# Swapping residues in a minibinder against thioredoxin

The target is thioredoxin from Bacillota.

Target sequence: MTLKKNILNVFLVIMIEEININQLEKLIENKEDFILQISLEQCPYCLELRSIEEDLVTENSITIYEYTVKTKNDNDIDYITSILPSLQYYPSIYKFTDGKFTNELDLSEWNDLEERLINWLDKNKIN

Starting binder sequence: NLTEALGLDNLSLAELMILHVVLFVILERLGYNEELSKMYPAVFEVAEKKFVEEKMKEDPSLTEKEARKEFRKVSREQRKILMKEFERERAENQ

This is the structural model for those sequences.
Amino acid sequence: MTLKKNILNVFLVIMIEEININQLEKLIENKEDFILQISLEQCPYCLELRSIEEDLVTENSITIYEYTVKTKNDNDIDYITSILPSLQYYPSIYKFTDGKFTNELDLSEWNDLEERLINWLDKNKIN
Amino acid sequence: NLTEALGLDNLSLAELMILHVVLFVILERLGYNEELSKMYPAVFEVAEKKFVEEKMKEDPSLTEKEARKEFRKVSREQRKILMKEFERERAENQ
Repeated sequence: MTLKKNILNVFLVIMIEEININQLEKLIENKEDFILQISLEQCPYCLELRSIEEDLVTENSITIYEYTVKTKNDNDIDYITSILPSLQYYPSIYKFTDGKFTNELDLSEWNDLEERLINWLDKNKIN
Repeated sequence: NLTEALGLDNLSLAELMILHVVLFVILERLGYNEELSKMYPAVFEVAEKKFVEEKMKEDPSLTEKEARKEFRKVSREQRKILMKEFERERAENQ
């Protein structure tokens, strides 16, 4: 029983789904539970995070919705700061519950990030 | 593609590691540059690929994911060291 359960849970990969502002608004309006990642176009730390995420396996199916801010588009920045006024750095990862921000992974520290990301995703998983 | 245009396939792993670390520091501390911003993803990708290939040759029991994890650790450590050196030199010149 326990051995079969552990084997089945080890092989799930993280799905990253790029979304636009209209899709984000719908997730919020529908009061969905979701994980939101904010990235900046061509940022070096965003590339490292994506490399980590592509190698992760988790016990549960996890989708991360990603919104990518473009450096040339002030409208993108306005939209994101109205929803997440505490946003200070890229990349950043947030948990939404019932369409509302509830939790953030601390990405100001990158030590053991792969382990910390798995643990955070497991604690904040969506069913 | 940008890898061929820059001749990145001709660089050694040591050269690729140095190059991607220097580009990181430039982009993070000296400001946005459109051409360098496009170069960094290409250099990072080629450095990672070459690191993984050479690591797996040295240790055939190593999986590709394990080799990429090692690349990320080495890359982050080298970027951190160079960033600290840059910050120290800037503070000394004030």

All structures and binding effects described here are computed, not measured.

## Trial 1: Val22Thr, Ser37Ala

The starting binder cannot be placed reliably on the target, so neither Val22 (helix 2) nor Ser37 (helix 3) has known contacts. What verdict would you give these swaps?

Result: Highly favourable; predicted binding rises sharply, and this becomes the working design. Thr22 makes no lasting contact, and Ala37 only grazes target Gln42. Alanine may steady the helix, but the contacts do not explain the gain, and neither swap is isolated.

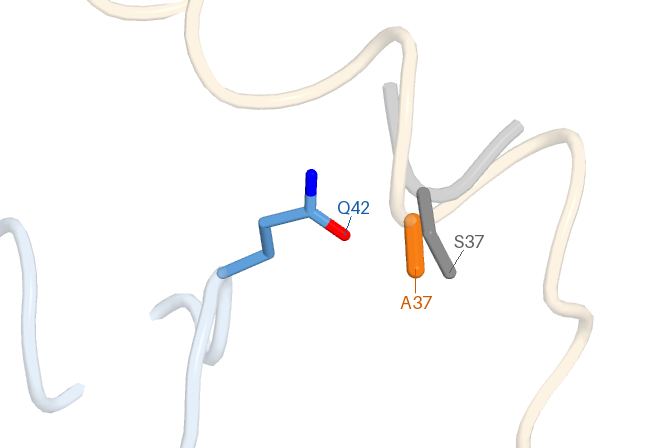
Ser37Ala beside target Gln42, with the old side chain gray, the new one orange and target residues blue. In every panel, a dashed line is a polar contact in that particular model; some don't hold up in repeat predictions, and the text doesn't count them.

## Trial 2: Phe24Ile, Tyr40Trp, Pro41Phe, Arg76Ile

The binder's Phe24 rests against target Pro44 and Tyr45, Tyr40 against Pro44 and Leu47, and Pro41 against Gln42 and Leu47. Its Arg76 forms salt bridges with target Glu48 and Glu114 and touches Trp110. Is the variant predicted to bind more weakly or more strongly?

Result: Much more weakly, with no dependable placement. Isoleucine cannot pair with acids, and larger rings at 40 and 41 may crowd the interface.

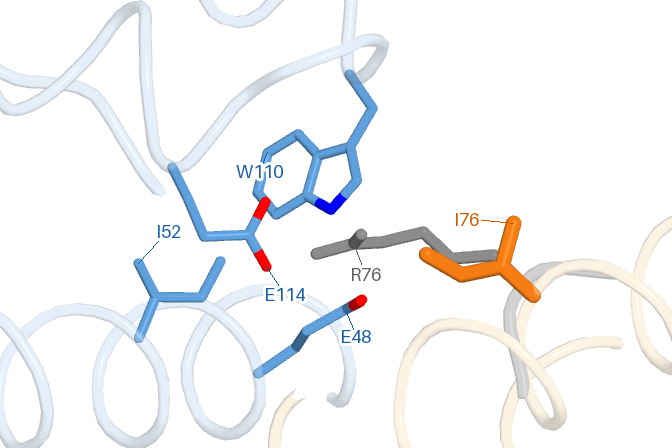
Arg76Ile, overlaid on the earlier design's pose, with target Glu48, Ile52, Trp110 and Glu114.

## Trial 3: Phe24Met, Ala37Glu, Glu48Tyr, Lys80Phe

The binder's Phe24 covers target Pro44 and Tyr45, and its Glu48 hydrogen-bonds to target Ser51. Ala37 and Lys80 merely brush target Gln42 and Asn111, respectively. Rate these swaps: do they help, hurt or make no difference?

Result: They hurt predicted binding badly, leaving the pose uncertain. Flexible methionine may fit the target's rings less well than flat phenylalanine, though any of the swaps could contribute.

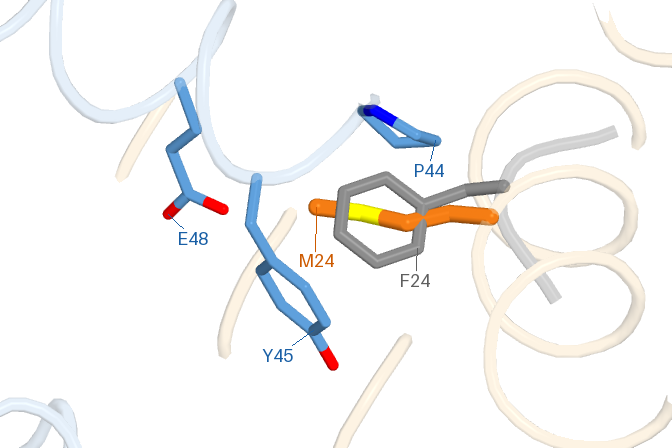
Phe24Met with target Pro44, Tyr45 and Glu48.

## Trial 4: Glu28Lys, Lys65Arg

The binder's Glu28, in helix 2, lies against target Pro44 and Tyr45. Lys65, in helix 4, touches target Asp55. Is predicted binding gained or reduced?

Result: Greatly reduced, and no clear docking remains. The charge reversal at 28 or the bulkier group at 65 could be responsible.

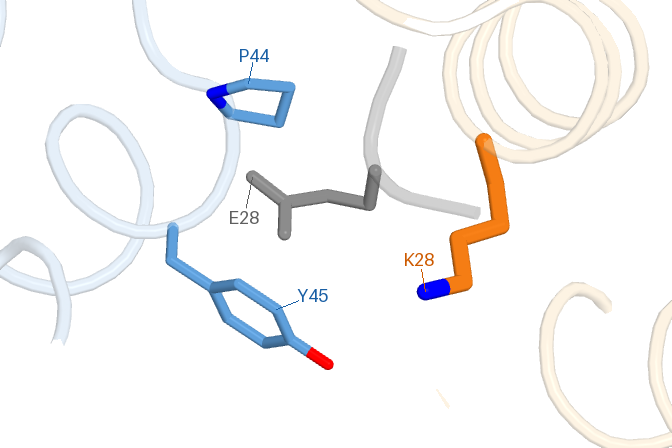
Glu28Lys, overlaid on the earlier design's pose, with target Pro44 and Tyr45.

## Trial 5: Lys65Ala

The binder's Lys65 touches target Asp55 without forming a salt bridge. Is alanine here expected to increase affinity?

Result: Yes, an increase is expected, and the swap joins the working design. Ala65 still meets Asp55, while the binder's Arg72 gains a hydrogen bond to the backbone of target Ser51 and contact with Glu114. A small side chain may let helix 4 settle more snugly.

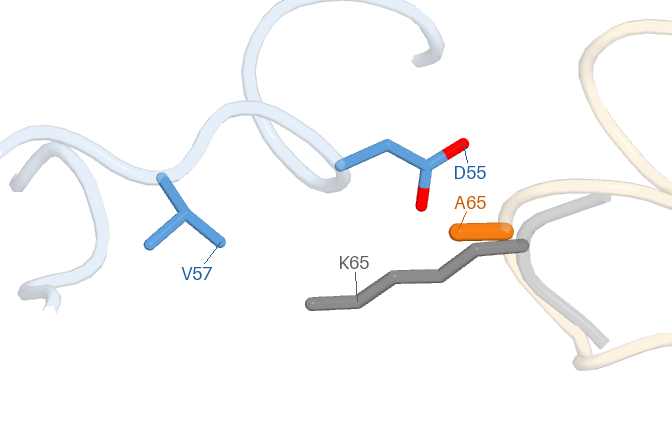
Lys65Ala with target Asp55 and Val57.

## Trial 6: Val74Thr

The binder's Val74, in helix 4, has no persistent contact with the target. Does threonine cost anything in predicted binding?

Result: No cost; binding holds about level, and the working design keeps valine. Thr74 also stays clear of the target, which probably explains the tolerance. The binder's Glu28 loses contact with target Pro44, to little effect.

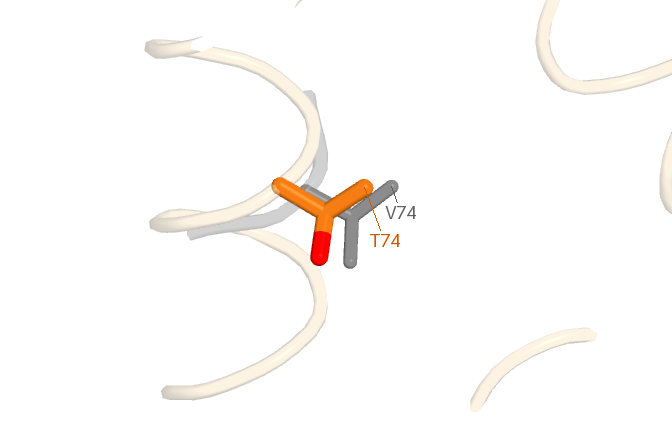
Val74Thr, with no target residue near enough to draw.

## Trial 7: Tyr32Thr, Pro41Glu, Phe44Tyr, Arg76Lys

The binder's loop residue Tyr32 skims target Gln42, Pro41 meets Gln42 and Leu47, and Phe44 lies across Leu47, Glu48 and Ser51. Its Arg76 pairs with target Glu48 and Glu114 and touches Trp110. What is your verdict?

Result: Very unfavourable; predicted binding drops steeply and the pose is unresolved. Glu41 may put charge against a greasy leucine, and lysine may not span the acids as arginine does.

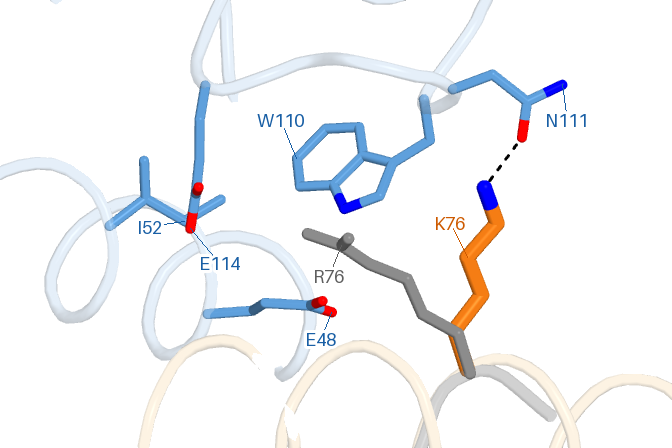
Arg76Lys with target Glu48, Ile52, Trp110, Asn111 and Glu114.

## Trial 8: Phe24Leu, Lys38Val, Glu48Arg, Arg68Met

The binder's Phe24 sits on target Pro44 and Tyr45, and Lys38 grazes Gln42. Its Glu48 hydrogen-bonds to target Ser51, while Arg68 lies against Asp55 in a salt bridge. Is modelled binding weaker or stronger?

Result: Far weaker, with no trustworthy pose. Losing the ring at 24 and the charge at 68 are both plausible causes.

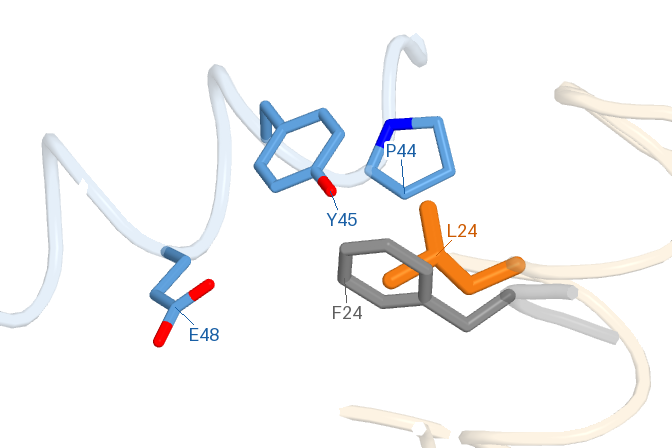
Phe24Leu, overlaid on the earlier design's pose, with target Pro44, Tyr45 and Glu48.

## Trial 9: Phe44Trp, Lys69Arg

The binder's Phe44 contacts target Leu47, Glu48 and Ser51, and Lys69 touches target Glu114. Do these swaps help, hurt or change nothing?

Result: They hurt predicted binding. Trp44 retains only target Glu48, while Arg69 still touches Glu114. The binder's Arg72 loses its packing against target Glu114, and Arg76 against Trp110. The added bulk may shift helix 4 in this setting.

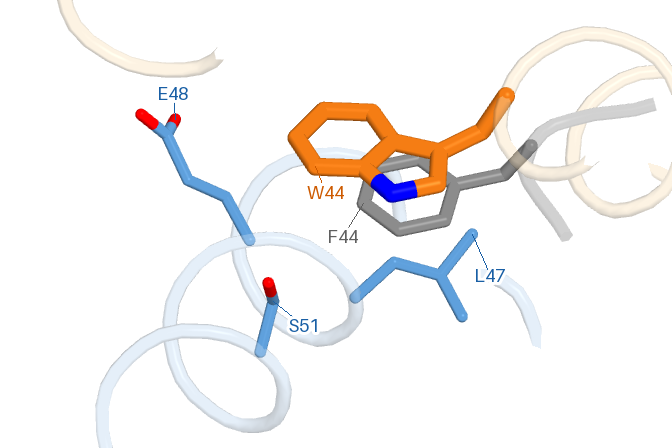
Phe44Trp with target Leu47, Glu48 and Ser51.

## Trial 10: Glu28Asp

The binder's Glu28 leans on target Pro44 and Tyr45. Is predicted binding gained or reduced with a shorter acid?

Result: Neither; it is essentially unchanged, and glutamate stays. Asp28 reaches Tyr45 but not Pro44, suggesting that the proline contact adds little here.

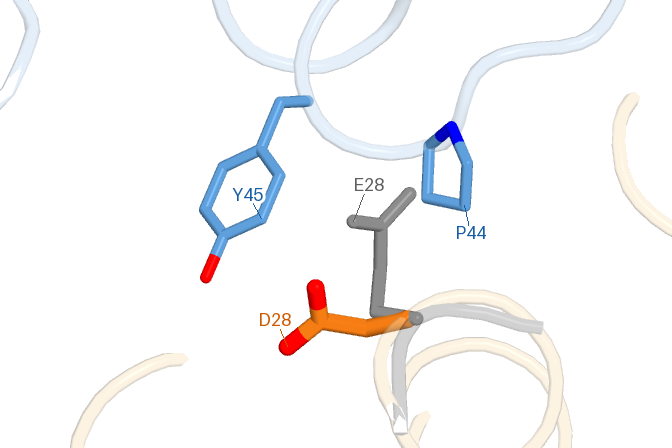
Glu28Asp with target Pro44 and Tyr45.

## Trial 11: Glu28Asp, Tyr40His

The binder's Glu28 touches target Pro44 and Tyr45, and Tyr40 nestles against Pro44 and Leu47. Is this pair expected to increase affinity?

Result: No; a large decrease is expected, and the binder's position becomes uncertain. Since Glu28Asp alone is neutral, suspicion falls on His40 in this setting, or on the pairing. Shortening both may leave target Pro44 and Leu47 poorly covered.

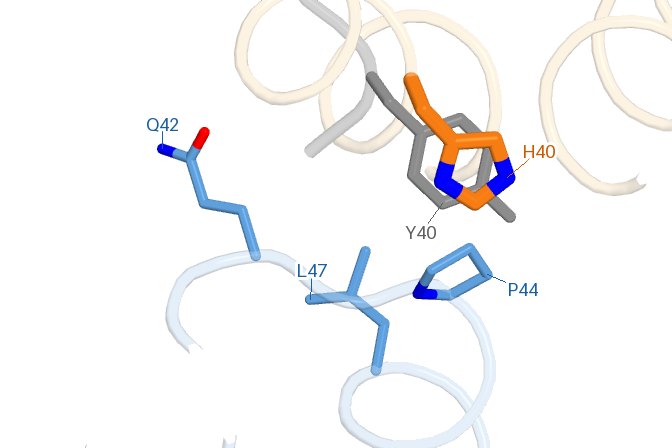
Tyr40His with target Gln42, Pro44 and Leu47.

## Trial 12: Leu27Ile, Tyr40His, Pro41Ala, Phe44Trp

The binder's Leu27 touches target Pro44, Tyr40 meets Pro44 and Leu47, Pro41 meets Gln42 and Leu47, and Phe44 spans Leu47, Glu48 and Ser51. Do these swaps cost any predicted binding?

Result: No, they gain binding, and all four enter the working design. Ile27 and His40 contact target Pro44, Ala41 contacts Gln42, and Trp44 covers Leu47 and Glu48.

The binder's Tyr32 now reaches target Leu40 and hydrogen-bonds to the Glu41 backbone, while Glu28 gives up Pro44 and gains a hydrogen bond to Tyr45. The binder's Glu48 loses its bond to target Ser51, and Arg68 loses packing against Asp55 but keeps the salt bridge.

His40 and Trp44 each appeared in a poorer variant, so context seems to matter. Smaller residues at 40 and 41 may make room for tryptophan, though no swap earns the credit alone.

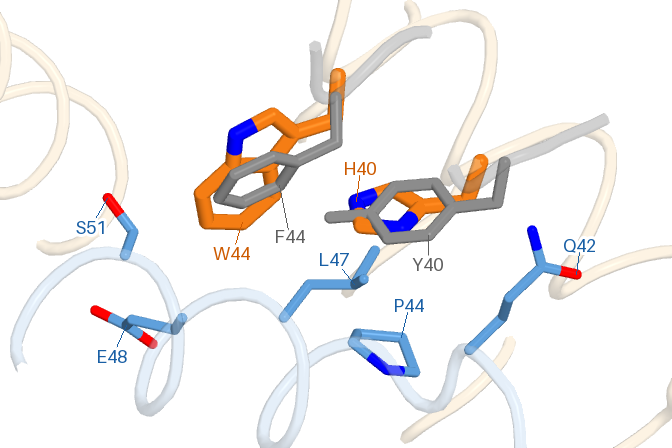
Phe44Trp and Tyr40His with target Gln42, Pro44, Leu47, Glu48 and Ser51.

## Trial 13: Glu28Lys, Glu48Asp, Arg72Glu, Arg79Lys

The binder's Glu28 hydrogen-bonds to target Tyr45, and its Glu48 brushes Ser51. Arg72 hydrogen-bonds to target Ser51, rests on Ile52 and pairs with Asp55 and Glu114; Arg79 pairs with target Glu48. What verdict do these swaps deserve?

Result: Strongly unfavourable; predicted binding plunges and no pose is convincing. Glu72 would face target acids, making repulsion a likely contributor.

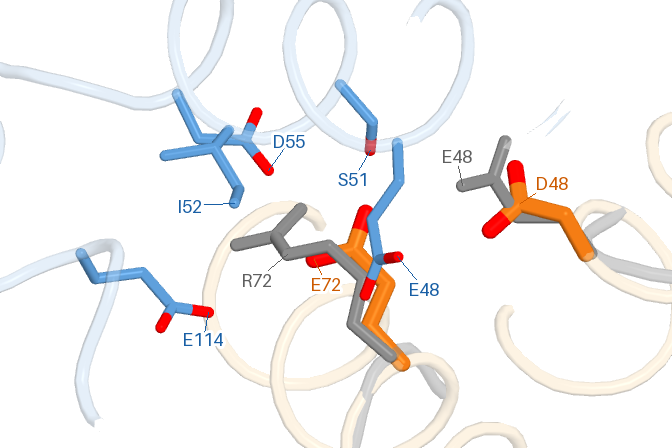
Arg72Glu and Glu48Asp, overlaid on the earlier design's pose, with target Glu48, Ser51, Ile52, Asp55 and Glu114.

## Trial 14: Phe24Val, Ile27Tyr, Ala37His, Arg68His

The binder's Phe24 covers target Pro44 and Tyr45, Ile27 touches Pro44, Ala37 touches Gln42, and Arg68 forms a salt bridge with Asp55. Is predicted binding weaker or stronger?

Result: Much weaker, without a reliable docking. Rings at 27 and 37 may be too large, Val24 offers less surface, and mostly uncharged histidine is a poor salt-bridge partner.

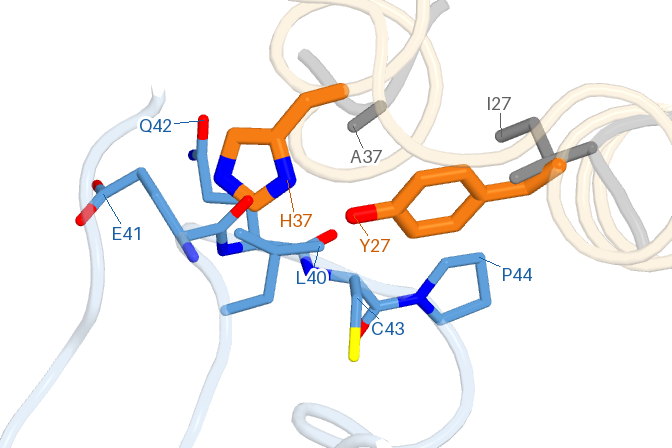
Ala37His and Ile27Tyr, overlaid on the earlier design's pose, with target Leu40, Glu41, Gln42, Cys43 and Pro44.

## Trial 15: Phe24Leu, Tyr32Ser

The binder's Phe24 lies on target Pro44 and Tyr45. Tyr32 fits against target Leu40, Glu41, Cys43 and Thr71 and hydrogen-bonds to the Glu41 backbone. Rate the pair: helpful, harmful or neutral?

Result: Very harmful to predicted binding, and the placement is left in doubt. Both swaps remove aromatic surface, and serine is probably too short to replace tyrosine's hydrogen bond.

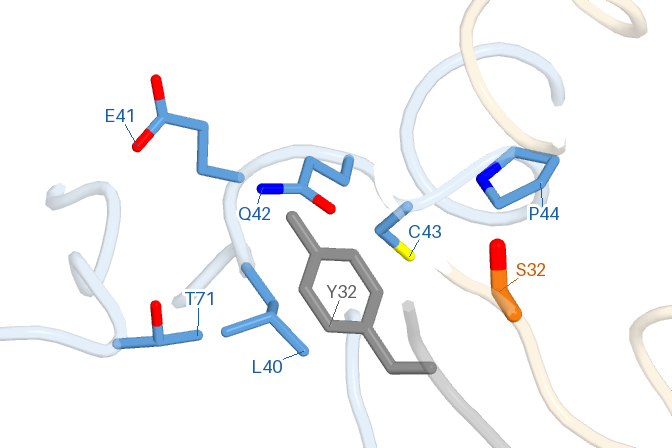
Tyr32Ser with target Leu40, Glu41, Gln42, Cys43, Pro44 and Thr71.

## Trial 16: Glu28Asp

The binder's Glu28 now both touches and hydrogen-bonds to target Tyr45. Is predicted binding gained or reduced with aspartate in this setting?

Result: Neither; it stays about the same, so glutamate remains. Asp28 preserves both interactions, suggesting that either acid can accept the tyrosine's hydrogen bond.

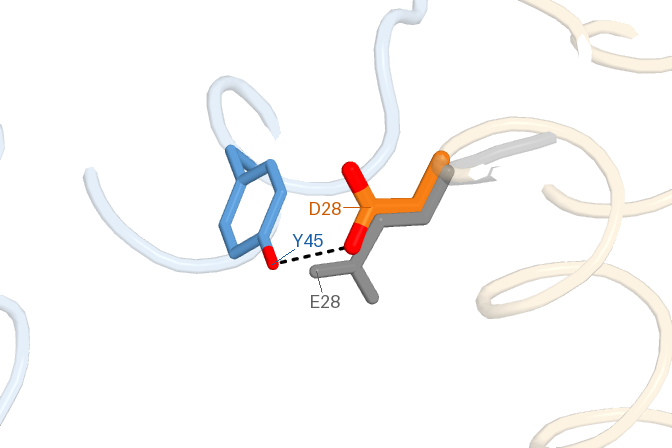
Glu28Asp beside target Tyr45.

## Trial 17: Arg72Lys

The binder's Arg72 hydrogen-bonds to the side chain and backbone of target Ser51, presses against Ser51 and Ile52, and forms salt bridges with Asp55 and Glu114. Is lysine expected to increase affinity?

Result: No; a decrease is expected. Lys72 keeps a hydrogen bond to Ser51, the Ile52 contact and the Asp55 bridge, but loses the backbone bond, the Ser51 packing and the Glu114 bridge. The binder's Ala65 also leaves target Asp55. Charge alone seems insufficient: arginine's broad tip can serve more partners at once.

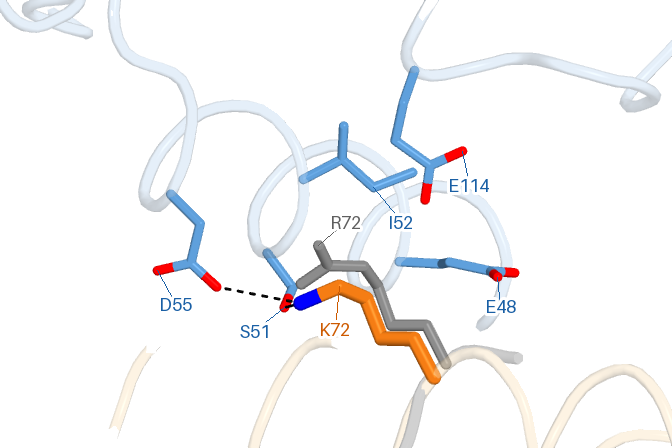
Arg72Lys with target Glu48, Ser51, Ile52, Asp55 and Glu114.

## Trial 18: Glu34Leu, Ala37Lys, His40Met, Arg72Asn

The binder's Glu34 skims target Thr71 and Lys72, Ala37 touches Gln42, and His40 touches Pro44. Its Arg72 engages target Ser51, Ile52, Asp55 and Glu114. Do these swaps cost anything in predicted binding?

Result: Yes, a great deal is lost, along with any well-defined pose. Short, neutral Asn72 cannot form arginine's salt bridges, though the other swaps may share the blame.

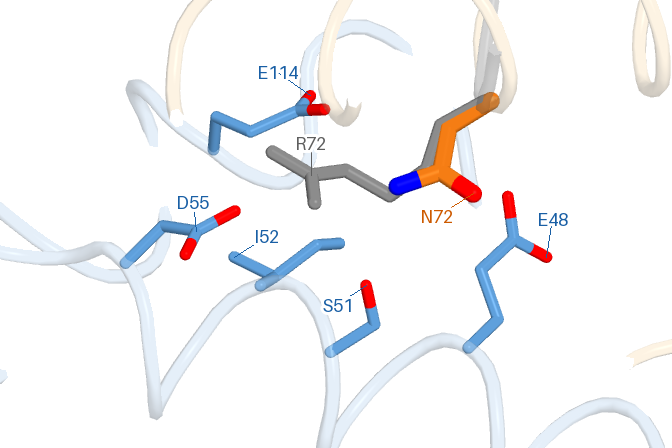
Arg72Asn, overlaid on the earlier design's pose, with target Glu48, Ser51, Ile52, Asp55 and Glu114.

## Trial 19: Ala65Asn, Arg68Trp

The binder's Ala65 rests against target Asp55, and Arg68 forms a salt bridge with the same residue. What verdict would you give this pair?

Result: Decidedly unfavourable; predicted binding falls far, and the binder cannot be placed with confidence. Tryptophan removes the charge pairing, and both larger side chains may crowd Asp55.

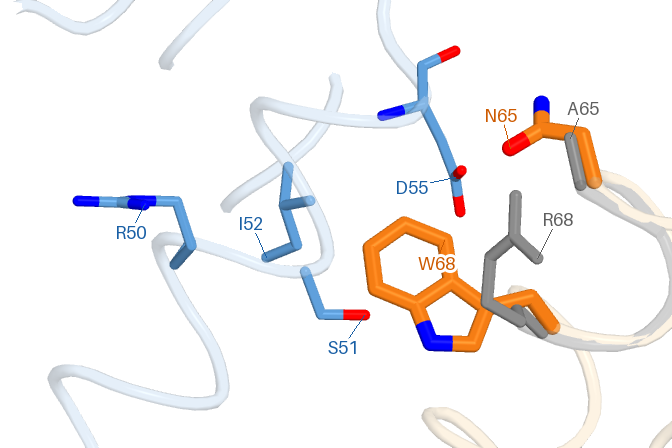
Arg68Trp and Ala65Asn, overlaid on the earlier design's pose, with target Arg50, Ser51, Ile52 and Asp55.

## The final design

The best design comes from trial 12 and carries Val22Thr, Leu27Ile, Ser37Ala, Tyr40His, Pro41Ala, Phe44Trp and Lys65Ala. It is predicted to bind far better than the starting binder, with a confidently modelled interface.

Final sequence: NLTEALGLDNLSLAELMILHVTLFVIIERLGYNEELAKMHAAVWEVAEKKFVEEKMKEDPSLTEAEARKEFRKVSREQRKILMKEFERERAENQ

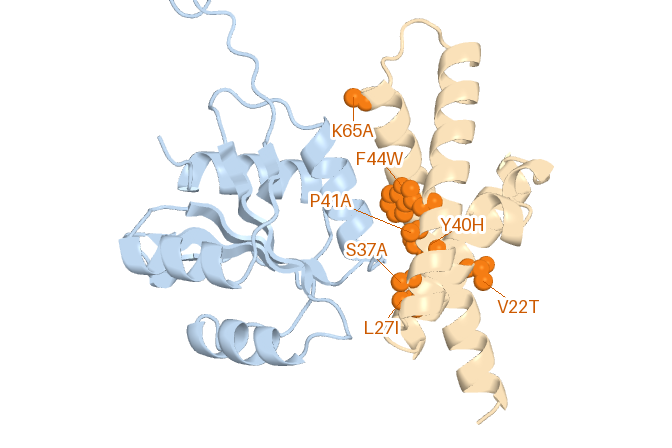
The final complex, with the target pale blue, the binder pale orange and side chains that differ from the start as orange spheres.

## What this target wants from a binder

The predictions favour rings and close-fitting side chains along the target stretch from Leu40 to Glu48. The binder's Phe24, Ile27 and His40 gather around target Pro44, Tyr32 reaches Leu40 and the Glu41 backbone, and Trp44 covers Leu47 and Glu48. Alanines at 37 and 41 fit against target Gln42, and either acid at 28 suits Tyr45. His40 and Trp44 are favoured only as part of the set with Ile27 and Ala41.

Facing the target's acids, the predictions favour arginines on helix 4. The binder's Arg68 pairs with target Asp55, Arg76 and Arg79 with Glu48, and Arg72 with Asp55 and Glu114 while also bonding to Ser51. Single swaps support arginine over lysine at 72 and alanine over lysine at 65.

The predictions argue against removing or reversing the arginines' charges, stripping the rings from 24 and 32, or enlarging 37 and 65. These warnings rest mostly on combined swaps, so the cost of each alone remains uncertain.